# Substitutions in a minibinder against an Escherichia coli ABC transporter substrate-binding protein

Target sequence: HNRSGEVALEKIVTANPAVIIAMNKRDADAILSSPQWASVDAVIHHRVYVNPKGMFWWCRETSEEALQFLWLAKTLYPARFADVDIRKETREFYRQFFGLTLSDAQMSDVLNPPR

Starting binder sequence: SEREEIERARRAWIWKYDKLNRYLQGDPDKAEALEALRLVREAFERVRTLEEVRRARRLFRAAFRELIRDKPVYPYPFNPGNGDDFVILFGPRR

The predicted pose of the binder on its target:
């Protein structure tokens, strides 16, 4: 069931977030191009990110959610996590826990979902 | 197999706690949440069923929400009825 986004949008714009994490690429692009969002700090500084989806969809109850929390922590606290190389961590995570060796293209799709 | 999924979850979530603690320890504003996460780490060491894994994950999520409480989080405006998927929005005070 859809809750109205119009009230939520005005509240969000008023809060003036420094970072926005969108569910998919379409929504991130809509936020970045919308006049309603243009004055928001995150939009001005291009800190609008797509929530990583993982190889098996992070919304499942799987171990991939553990990687999602590392990505999120670095996104929220970049200075504290400055030494974390998220691409290296992603590659090692899938190799270590799933036995999968991701290509560079697969890692990019995980971390920057094209959809 | 179910046993492999449980073992993978145990290892991955303990790995996650170790990473978060390594980079956030020493921050007095996060000490209580990090202690809660440590207790969840201990719970992951003892999981024996997928249901116990799911419960430990929910506890991790709650403690992580407290860990990041300095970041205001708002409902996702384009997410009609999904409930658990969020746009995470952080105000000027971070």
């Amino acid at each position: 069931h859809n809750r109205s986004g119009e009230v939520a949008l005005e509240k969000i714009v008023t809060a003036n977030p420094a970072v926005i994490i969108a569910m998919n690429k379409r929504d991130a692009d809509a936020i970045l191009s919308s006049p309603q969002w243009a004055s928001v700090d995150a939009v001005i500084h291009h800190r609008v990110y797509v929530n990583p989806k993982g190889m098996f969809w992070w919304c499942r109850e799987t171990s991939e959610e553990a990687l999602q929390f590392l990505w999120l922590a670095k996104t929220l606290y970049p200075a504290r996590f400055a030494d974390v190389d998220i691409r290296k961590e992603t590659r090692e995570f899938y190799r270590q826990f799933f036995g999968l060796t991701l290509s560079d293209a697969q890692m990019s799709d995980v971390l920057n979902p094209p959809r | 197999s179910e046993r492999e999924e449980i073992e993978r979850a145990r290892r991955a979530w303990i790995w996650k706690y170790d990473k978060l603690n390594r980079y956030l320890q020493g921050d007095p504003d996060k000490a209580e949440a990090l202690e809660a996460l440590r207790l969840v780490r201990e719970a992951f060491e003892r999981v024996r069923t997928l249901e116990e894994v799911r419960r430990a994950r929910r506890l991790f999520r709650a403690a992580f929400r407290e860990l990041i409480r300095d970041k205001p989080v708002y409902p996702y405006p384009f997410n009609p009825g999904n409930g658990d998927d969020f746009v995470i929005l952080f105000g000027p005070r971070r």

All structures and binding outcomes described here were computed, and none rests on an experimental measurement.

## Arg11Lys

The binder with Arg11Lys was predicted to bind about as avidly as the baseline, initially the starting design. Both side chains lay against target Phe97 from the binder's first helix, suggesting that a long aliphatic stem sufficed there. The substitution was not kept.

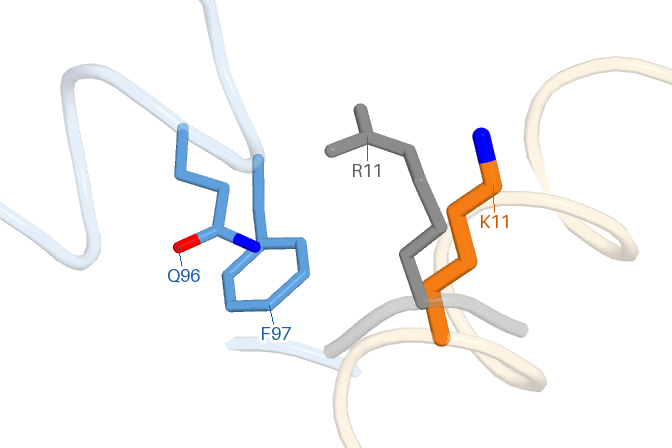
Arg11Lys beside target Gln96 and Phe97, with the old side chain gray, the new one orange and target residues blue, as in all close-ups. These views use one predicted model apiece and draw its polar contacts as dashes; the description keeps to bonds found in a majority of the models.

## Arg61Trp and Pro92Tyr

For Arg61Trp with Pro92Tyr, the predicted outcome was a large loss of affinity. Binder Arg61, in the third helix, had rested on target Phe69, and the loop residue Pro92 on target Asn16. The mutant could not be placed reliably on the target and was discarded. Either bulky ring may have been responsible.

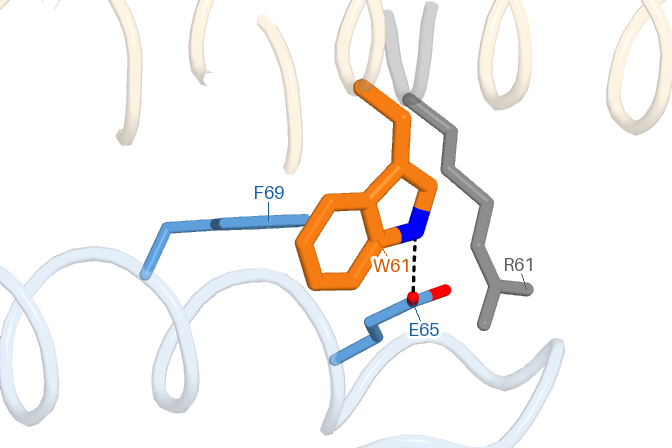
Arg61Trp with target Glu65 and Phe69.

## Phe78Leu

Introduced into the baseline, Phe78Leu produced a gain in predicted binding. The loop phenylalanine had contacted target Asp27, Ile31 and Trp37, whereas leucine found no consistent partner. Elsewhere, binder Trp13 gained contact with target Thr62, while binder Ala9 lost its backbone hydrogen bond to target Ser63. These contacts did not readily explain the gain, although a smaller side chain may have let the loop settle differently. This mutant became the baseline.

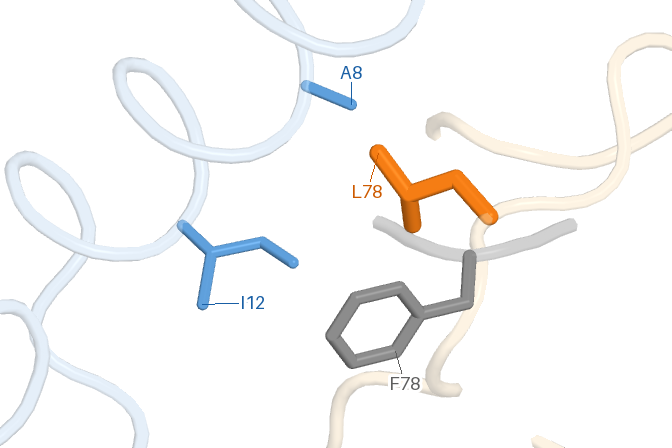
Phe78Leu near target Ala8 and Ile12, with the old binder laid onto the new pose.

## Arg61Gln

In the model, Arg61Gln appeared to leave the binder worse at binding. Binder Arg61 formed a salt bridge with target Glu65 in the new baseline. Glutamine offered a neutral hydrogen bond instead and touched target Phe69, while binder Trp13 and Arg57 lost contact with target Thr62. This acidic part of the target probably preferred a positive charge, and arginine was retained.

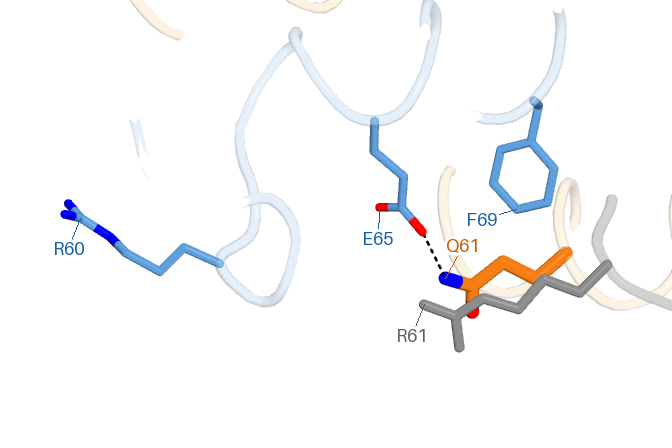
Arg61Gln with target Arg60, Glu65 and Phe69.

## Leu67Lys

Swapped into the baseline, Leu67Lys severely impaired predicted binding. Binder Leu67, in the third helix, only grazed target Tyr77, yet the lysine mutant yielded no dependable model of the complex. The leucine may have supported the binder's own packing, which a charged side chain could disturb. The mutant was rejected.

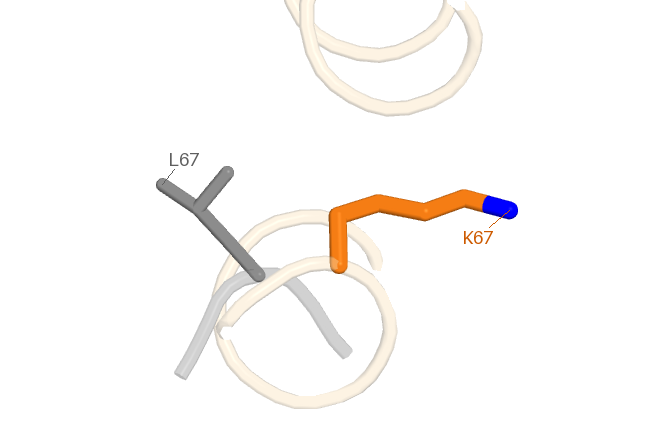
Leu67Lys, with no target residue close enough to be drawn.

## Ala12Leu and Arg93Tyr

The binder with Ala12Leu and Arg93Tyr was expected to bind less avidly than the baseline. In the first helix, leucine added target Ala66 and Phe93 to alanine's contacts with Ser63 and Phe97. In the terminal loop, where arginine had no regular partner, tyrosine reached target Ala18, Val19 and Arg47 and hydrogen-bonded to the Thr75 backbone. However, the binder shifted and its Trp13 lost target Thr62. Added bulk at either site may have displaced it, and neither substitution was kept.

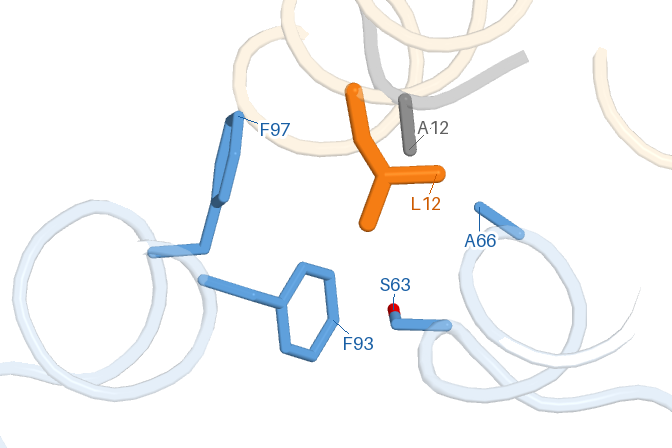
Ala12Leu with target Ser63, Ala66, Phe93 and Phe97.

## Phe60Tyr and Tyr76Leu

Phe60Tyr with Tyr76Leu gave a predicted loss of affinity. Binder position 60, in the third helix, stayed against target Phe69. Binder Tyr76, in the first strand, had made backbone hydrogen bonds with target Ile21 and Met23 and covered Asp27, Ile31 and Trp37, the patch once held by binder Phe78. Leucine touched only target Ile12 and Trp37. Lost strand pairing was a plausible cause, though neither substitution was tested alone. Both were dropped.

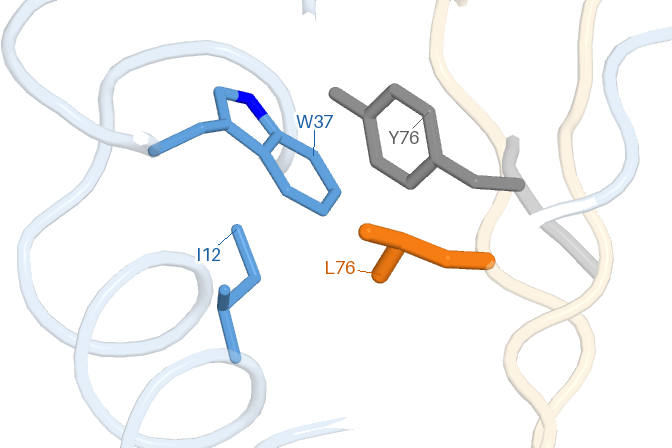
Tyr76Leu with target Ile12 and Trp37, the old binder laid onto the new pose.

## Leu67Ile

On the same baseline, Leu67Ile reduced predicted binding. The binder's backbone at this position gained a hydrogen bond to target Tyr77, but its Trp13 lost target Thr62 and its Leu24 lost target Arg80. Since both lysine and the β-branched isoleucine fared worse, the helix probably depended on leucine's shape as well as its hydrophobicity. Leucine stayed.

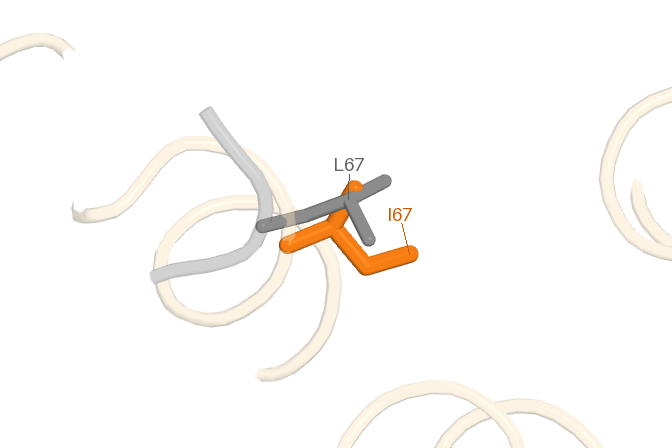
Leu67Ile, with no target residue within drawing range.

## Gly91Asp

Gly91Asp appeared to make the modelled binder worse at binding. The glycine, just after the second strand, had no stable target contact, and aspartate merely brushed target Ala18. The binder moved, regaining the hydrogen bond between its Ala9 and target Ser63. The contacts left the loss unexplained, although the loop may have needed glycine's flexibility. The baseline was unchanged.

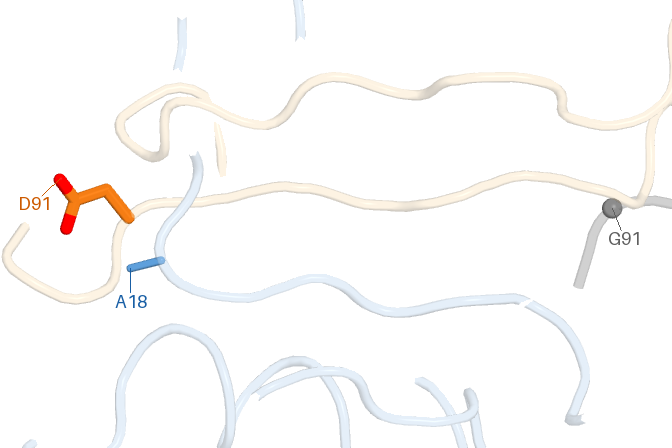
Gly91Asp beside target Ala18, with the old binder laid onto the new pose.

## Trp13Phe

The Trp13Phe substitution boosted predicted binding. From the first helix, tryptophan had hydrogen-bonded to the backbone of target Thr62 and pressed against Thr62, Glu65, Ala66 and Phe69. Phenylalanine held no consistent contact, but the binder repositioned: its Trp15 met target Ala66, its Lys16 formed a salt bridge with target Glu65, and its Leu20 reached target Phe69. The smaller ring may have allowed the helix as a whole to sit better. This mutant became the baseline.

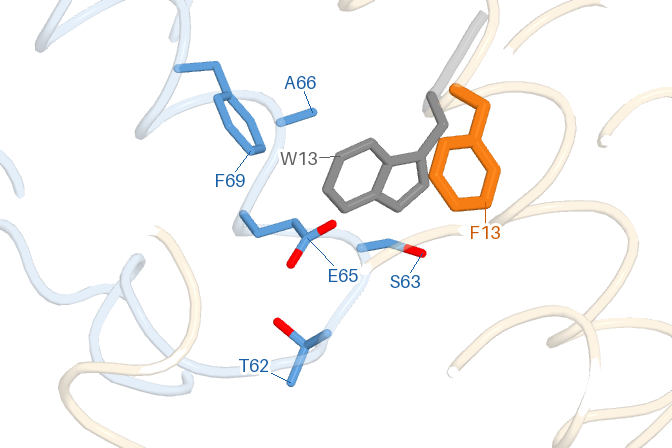
Trp13Phe with target Thr62, Ser63, Glu65, Ala66 and Phe69.

## Lys16Ala and Tyr23Arg

The binder with Lys16Ala and Tyr23Arg, both in the first helix, was expected to bind about as avidly as the baseline. Alanine gave up target Glu65 and Phe69 but kept Ala66. Arginine preserved tyrosine's contacts with target Phe81 and Val84, adding a salt bridge to Asp83 and a backbone hydrogen bond to Arg80. In the shifted complex, binder Phe13 reached target Glu65 and Ala66. Gains and losses may have cancelled, and the pair was not adopted.

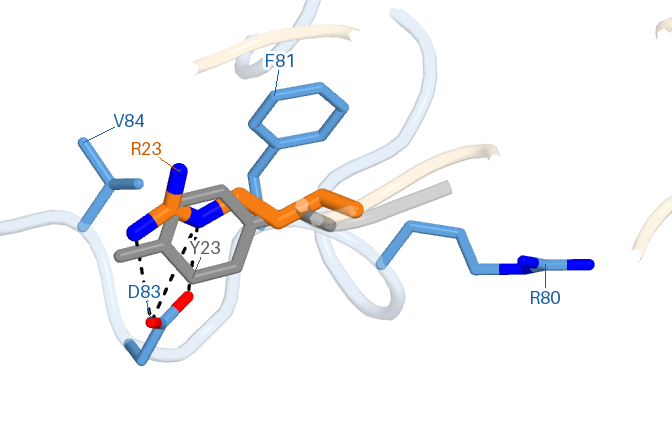
Tyr23Arg with target Arg80, Phe81, Asp83 and Val84.

## Tyr74Pro

For Tyr74Pro, the prediction was a large loss of affinity. Binder Tyr74, in the first strand, had formed backbone hydrogen bonds with target Val19 and Ile21 and lain against Ala15 and Pro17. Proline kept none of these, and the binder shifted. Lacking an amide hydrogen and restricting the backbone, proline probably disrupted pairing with the target strand. Tyrosine was retained.

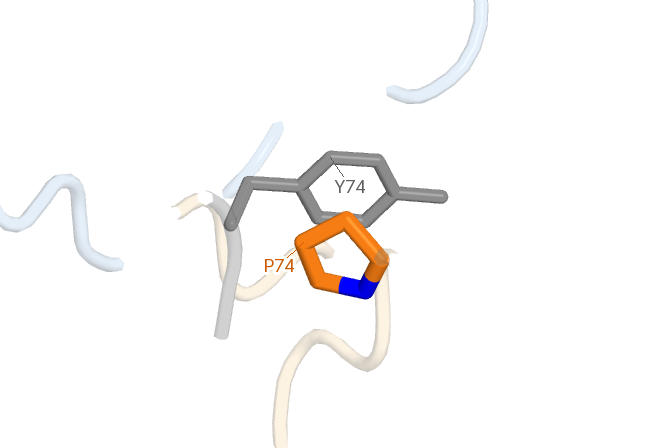
Tyr74Pro, with the old binder laid onto the new pose and no target residue near enough to be drawn.

## Leu78Met

Introduced into the baseline, Leu78Met produced essentially no net change in predicted binding. The loop leucine, by then touching target Ala8, gave way to a methionine with no lasting contact, while binder Tyr74 and Pro77 picked up target Ile12 and Met23, respectively. Direct contact from position 78 therefore seemed to matter little. Leucine remained.

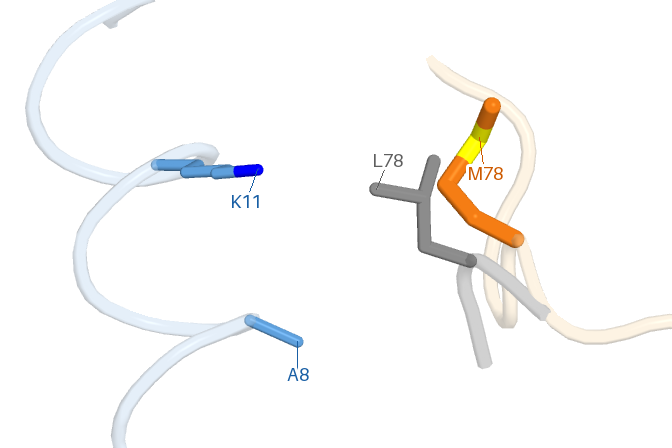
Leu78Met with target Ala8 and Lys11.

## Leu24Glu

In the model, Leu24Glu left the binder far worse at binding. Binder Leu24, in the first helix, had nestled against target Arg80 and Phe81, and the mutant gave no trustworthy arrangement of the two chains. Although glutamate might have paired with the arginine, a charge against the phenyl ring was probably too costly. The substitution was rejected.

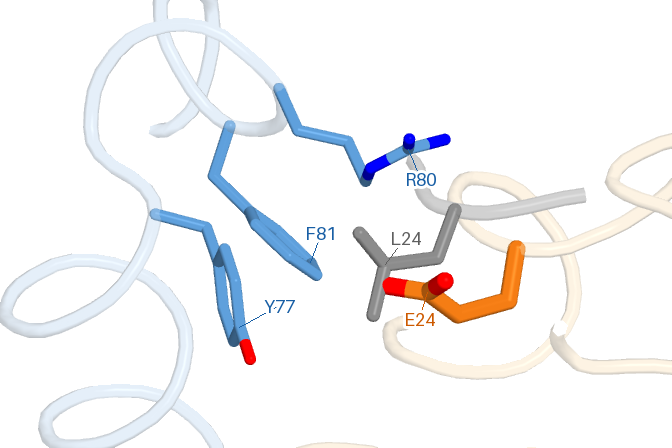
Leu24Glu with target Tyr77, Arg80 and Phe81.

## Lys16Ala and Lys71Phe

Together, Lys16Ala and Lys71Phe boosted predicted binding. Alanine again kept only target Ala66. At binder loop position 71, phenylalanine maintained contact with target Leu76 and Tyr77 but lacked lysine's hydrogen bond to the Leu76 backbone. As in the earlier Lys16Ala mutant, the binder shifted, its Phe13 met target Glu65 and Ala66, and its Ala9 bonded to target Ser63. Helix reseating or better nonpolar packing may have helped, but the contributions could not be separated. Both substitutions entered the baseline.

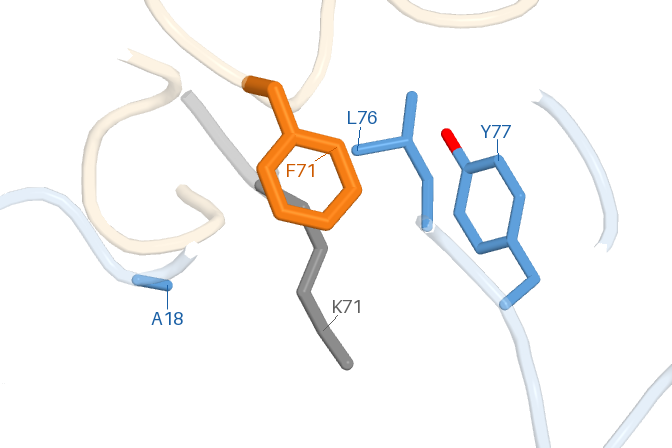
Lys71Phe with target Ala18, Leu76 and Tyr77.

## Arg11Met and Tyr23Phe

The binder with Arg11Met and Tyr23Phe was predicted to bind about as avidly as the baseline. Methionine lost arginine's hydrogen bond to the backbone of target Gln96 but stayed on Phe97, and phenylalanine matched tyrosine against target Phe81 and Val84. Nonpolar contact seemed to be the main requirement at both helical positions. Neither substitution was carried forward.

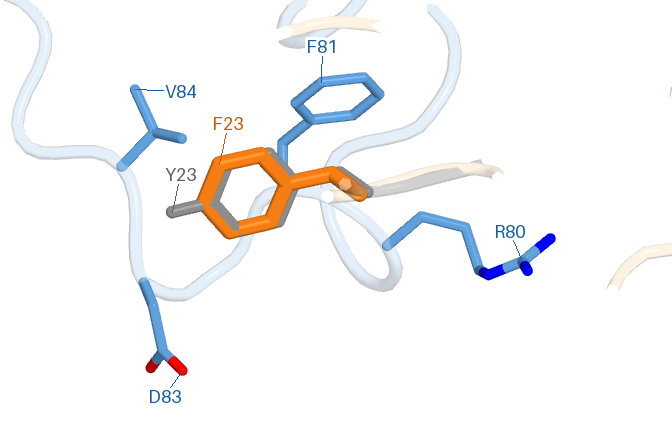
Tyr23Phe with target Arg80, Phe81, Asp83 and Val84.

## Phe90Met

For Phe90Met, the predicted outcome was no appreciable change in affinity. In the binder's second strand, methionine preserved the backbone hydrogen bonds to target Ala18 and Val19 and the packing against Val19, Leu72 and Leu76, though not Ile21. A flexible hydrophobic side chain apparently served as well as the ring, which was retained.

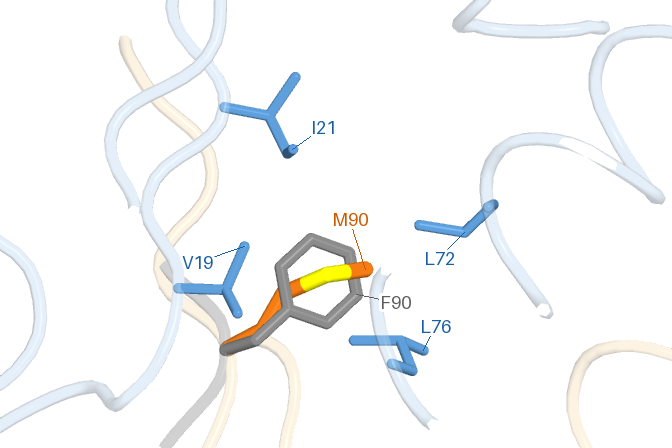
Phe90Met with target Val19, Ile21, Leu72 and Leu76.

## Phe71Arg

Placed in the baseline, Phe71Arg left predicted binding about the same. Arginine exchanged the ring's packing against target Leu76 and Tyr77 for a hydrogen bond to the Leu76 backbone. The earlier gain therefore did not seem to require an aromatic residue at binder position 71. Phenylalanine stayed.

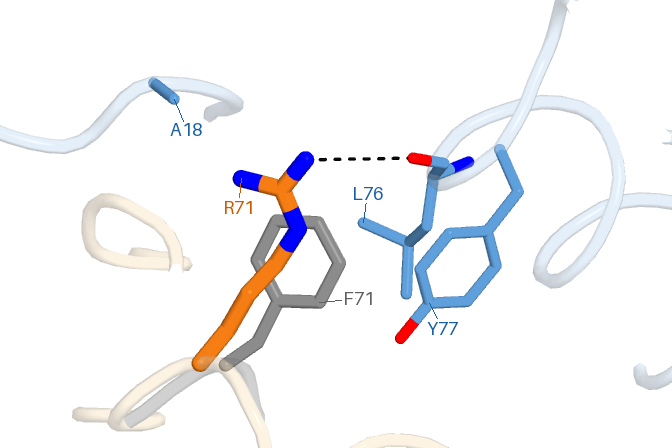
Phe71Arg with target Ala18, Leu76 and Tyr77.

## Lys19Arg and Arg93Leu

In the model, Lys19Arg with Arg93Leu left the binder no better or worse at binding. At position 19 of the first helix, arginine reproduced lysine's salt bridge with target Glu89 and its contact with Leu70, consistent with either long cation suiting the site. Leucine in the terminal loop lost arginine's contact with target Tyr77, at no evident cost. Neither was kept.

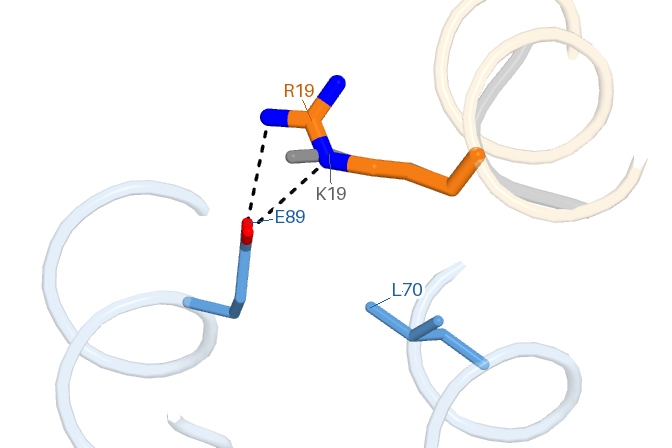
Lys19Arg with target Leu70 and Glu89.

## The final design and the target's preferences

The best design combined Trp13Phe, Lys16Ala, Lys71Phe and Phe78Leu. It was predicted to bind far better than the starting design, with a confidently modelled interface.

Final binder sequence: SEREEIERARRAFIWAYDKLNRYLQGDPDKAEALEALRLVREAFERVRTLEEVRRARRLFRAAFRELIRDFPVYPYPLNPGNGDDFVILFGPRR

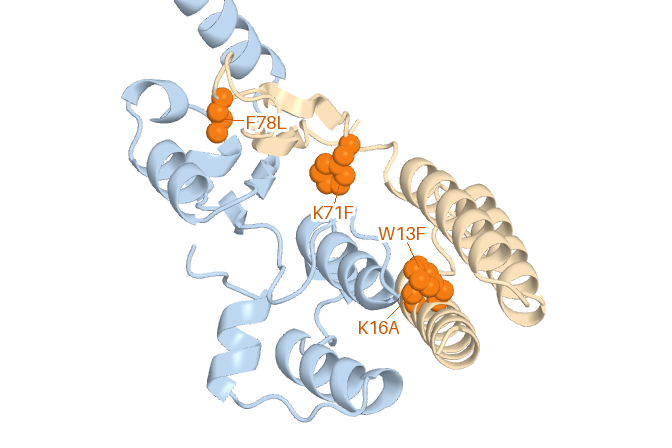
The final complex, with the target pale blue, the binder pale orange and side chains differing from the start as orange spheres.

The predictions favored a largely nonpolar face against the target's helices. Binder Arg8, Ala12 and Trp15 gathered around target Phe97, binder Phe13, Phe60 and Phe64 around target Phe69, and binder Tyr23 and Leu24 against target Phe81. Phenylalanine was preferred to tryptophan at binder position 13, as was leucine to phenylalanine at 78, and alanine at 16 was favored in combination with Lys71Phe. Long side chains of varied chemistry were tolerated at 11 and 71.

Charged residues complemented this face. The models favored arginine at binder position 61 opposite target Glu65 and accepted lysine or arginine at 19 opposite target Glu89, while binder Asp27 paired with target Arg80. Binder residues 88 and 90 bonded through their backbones to the target's Ala18–Ile21 strand, with either phenylalanine or methionine fitting at 90.

The predictions disfavored glutamate at binder position 24, proline at 74, aspartate at 91, and lysine or isoleucine in place of Leu67. The pairs Arg61Trp with Pro92Tyr, Ala12Leu with Arg93Tyr, and Phe60Tyr with Tyr76Leu were also disfavored, without either member being singled out. Overall, the models seemed to reward the seating of the whole binder more than extra contacts from any one side chain.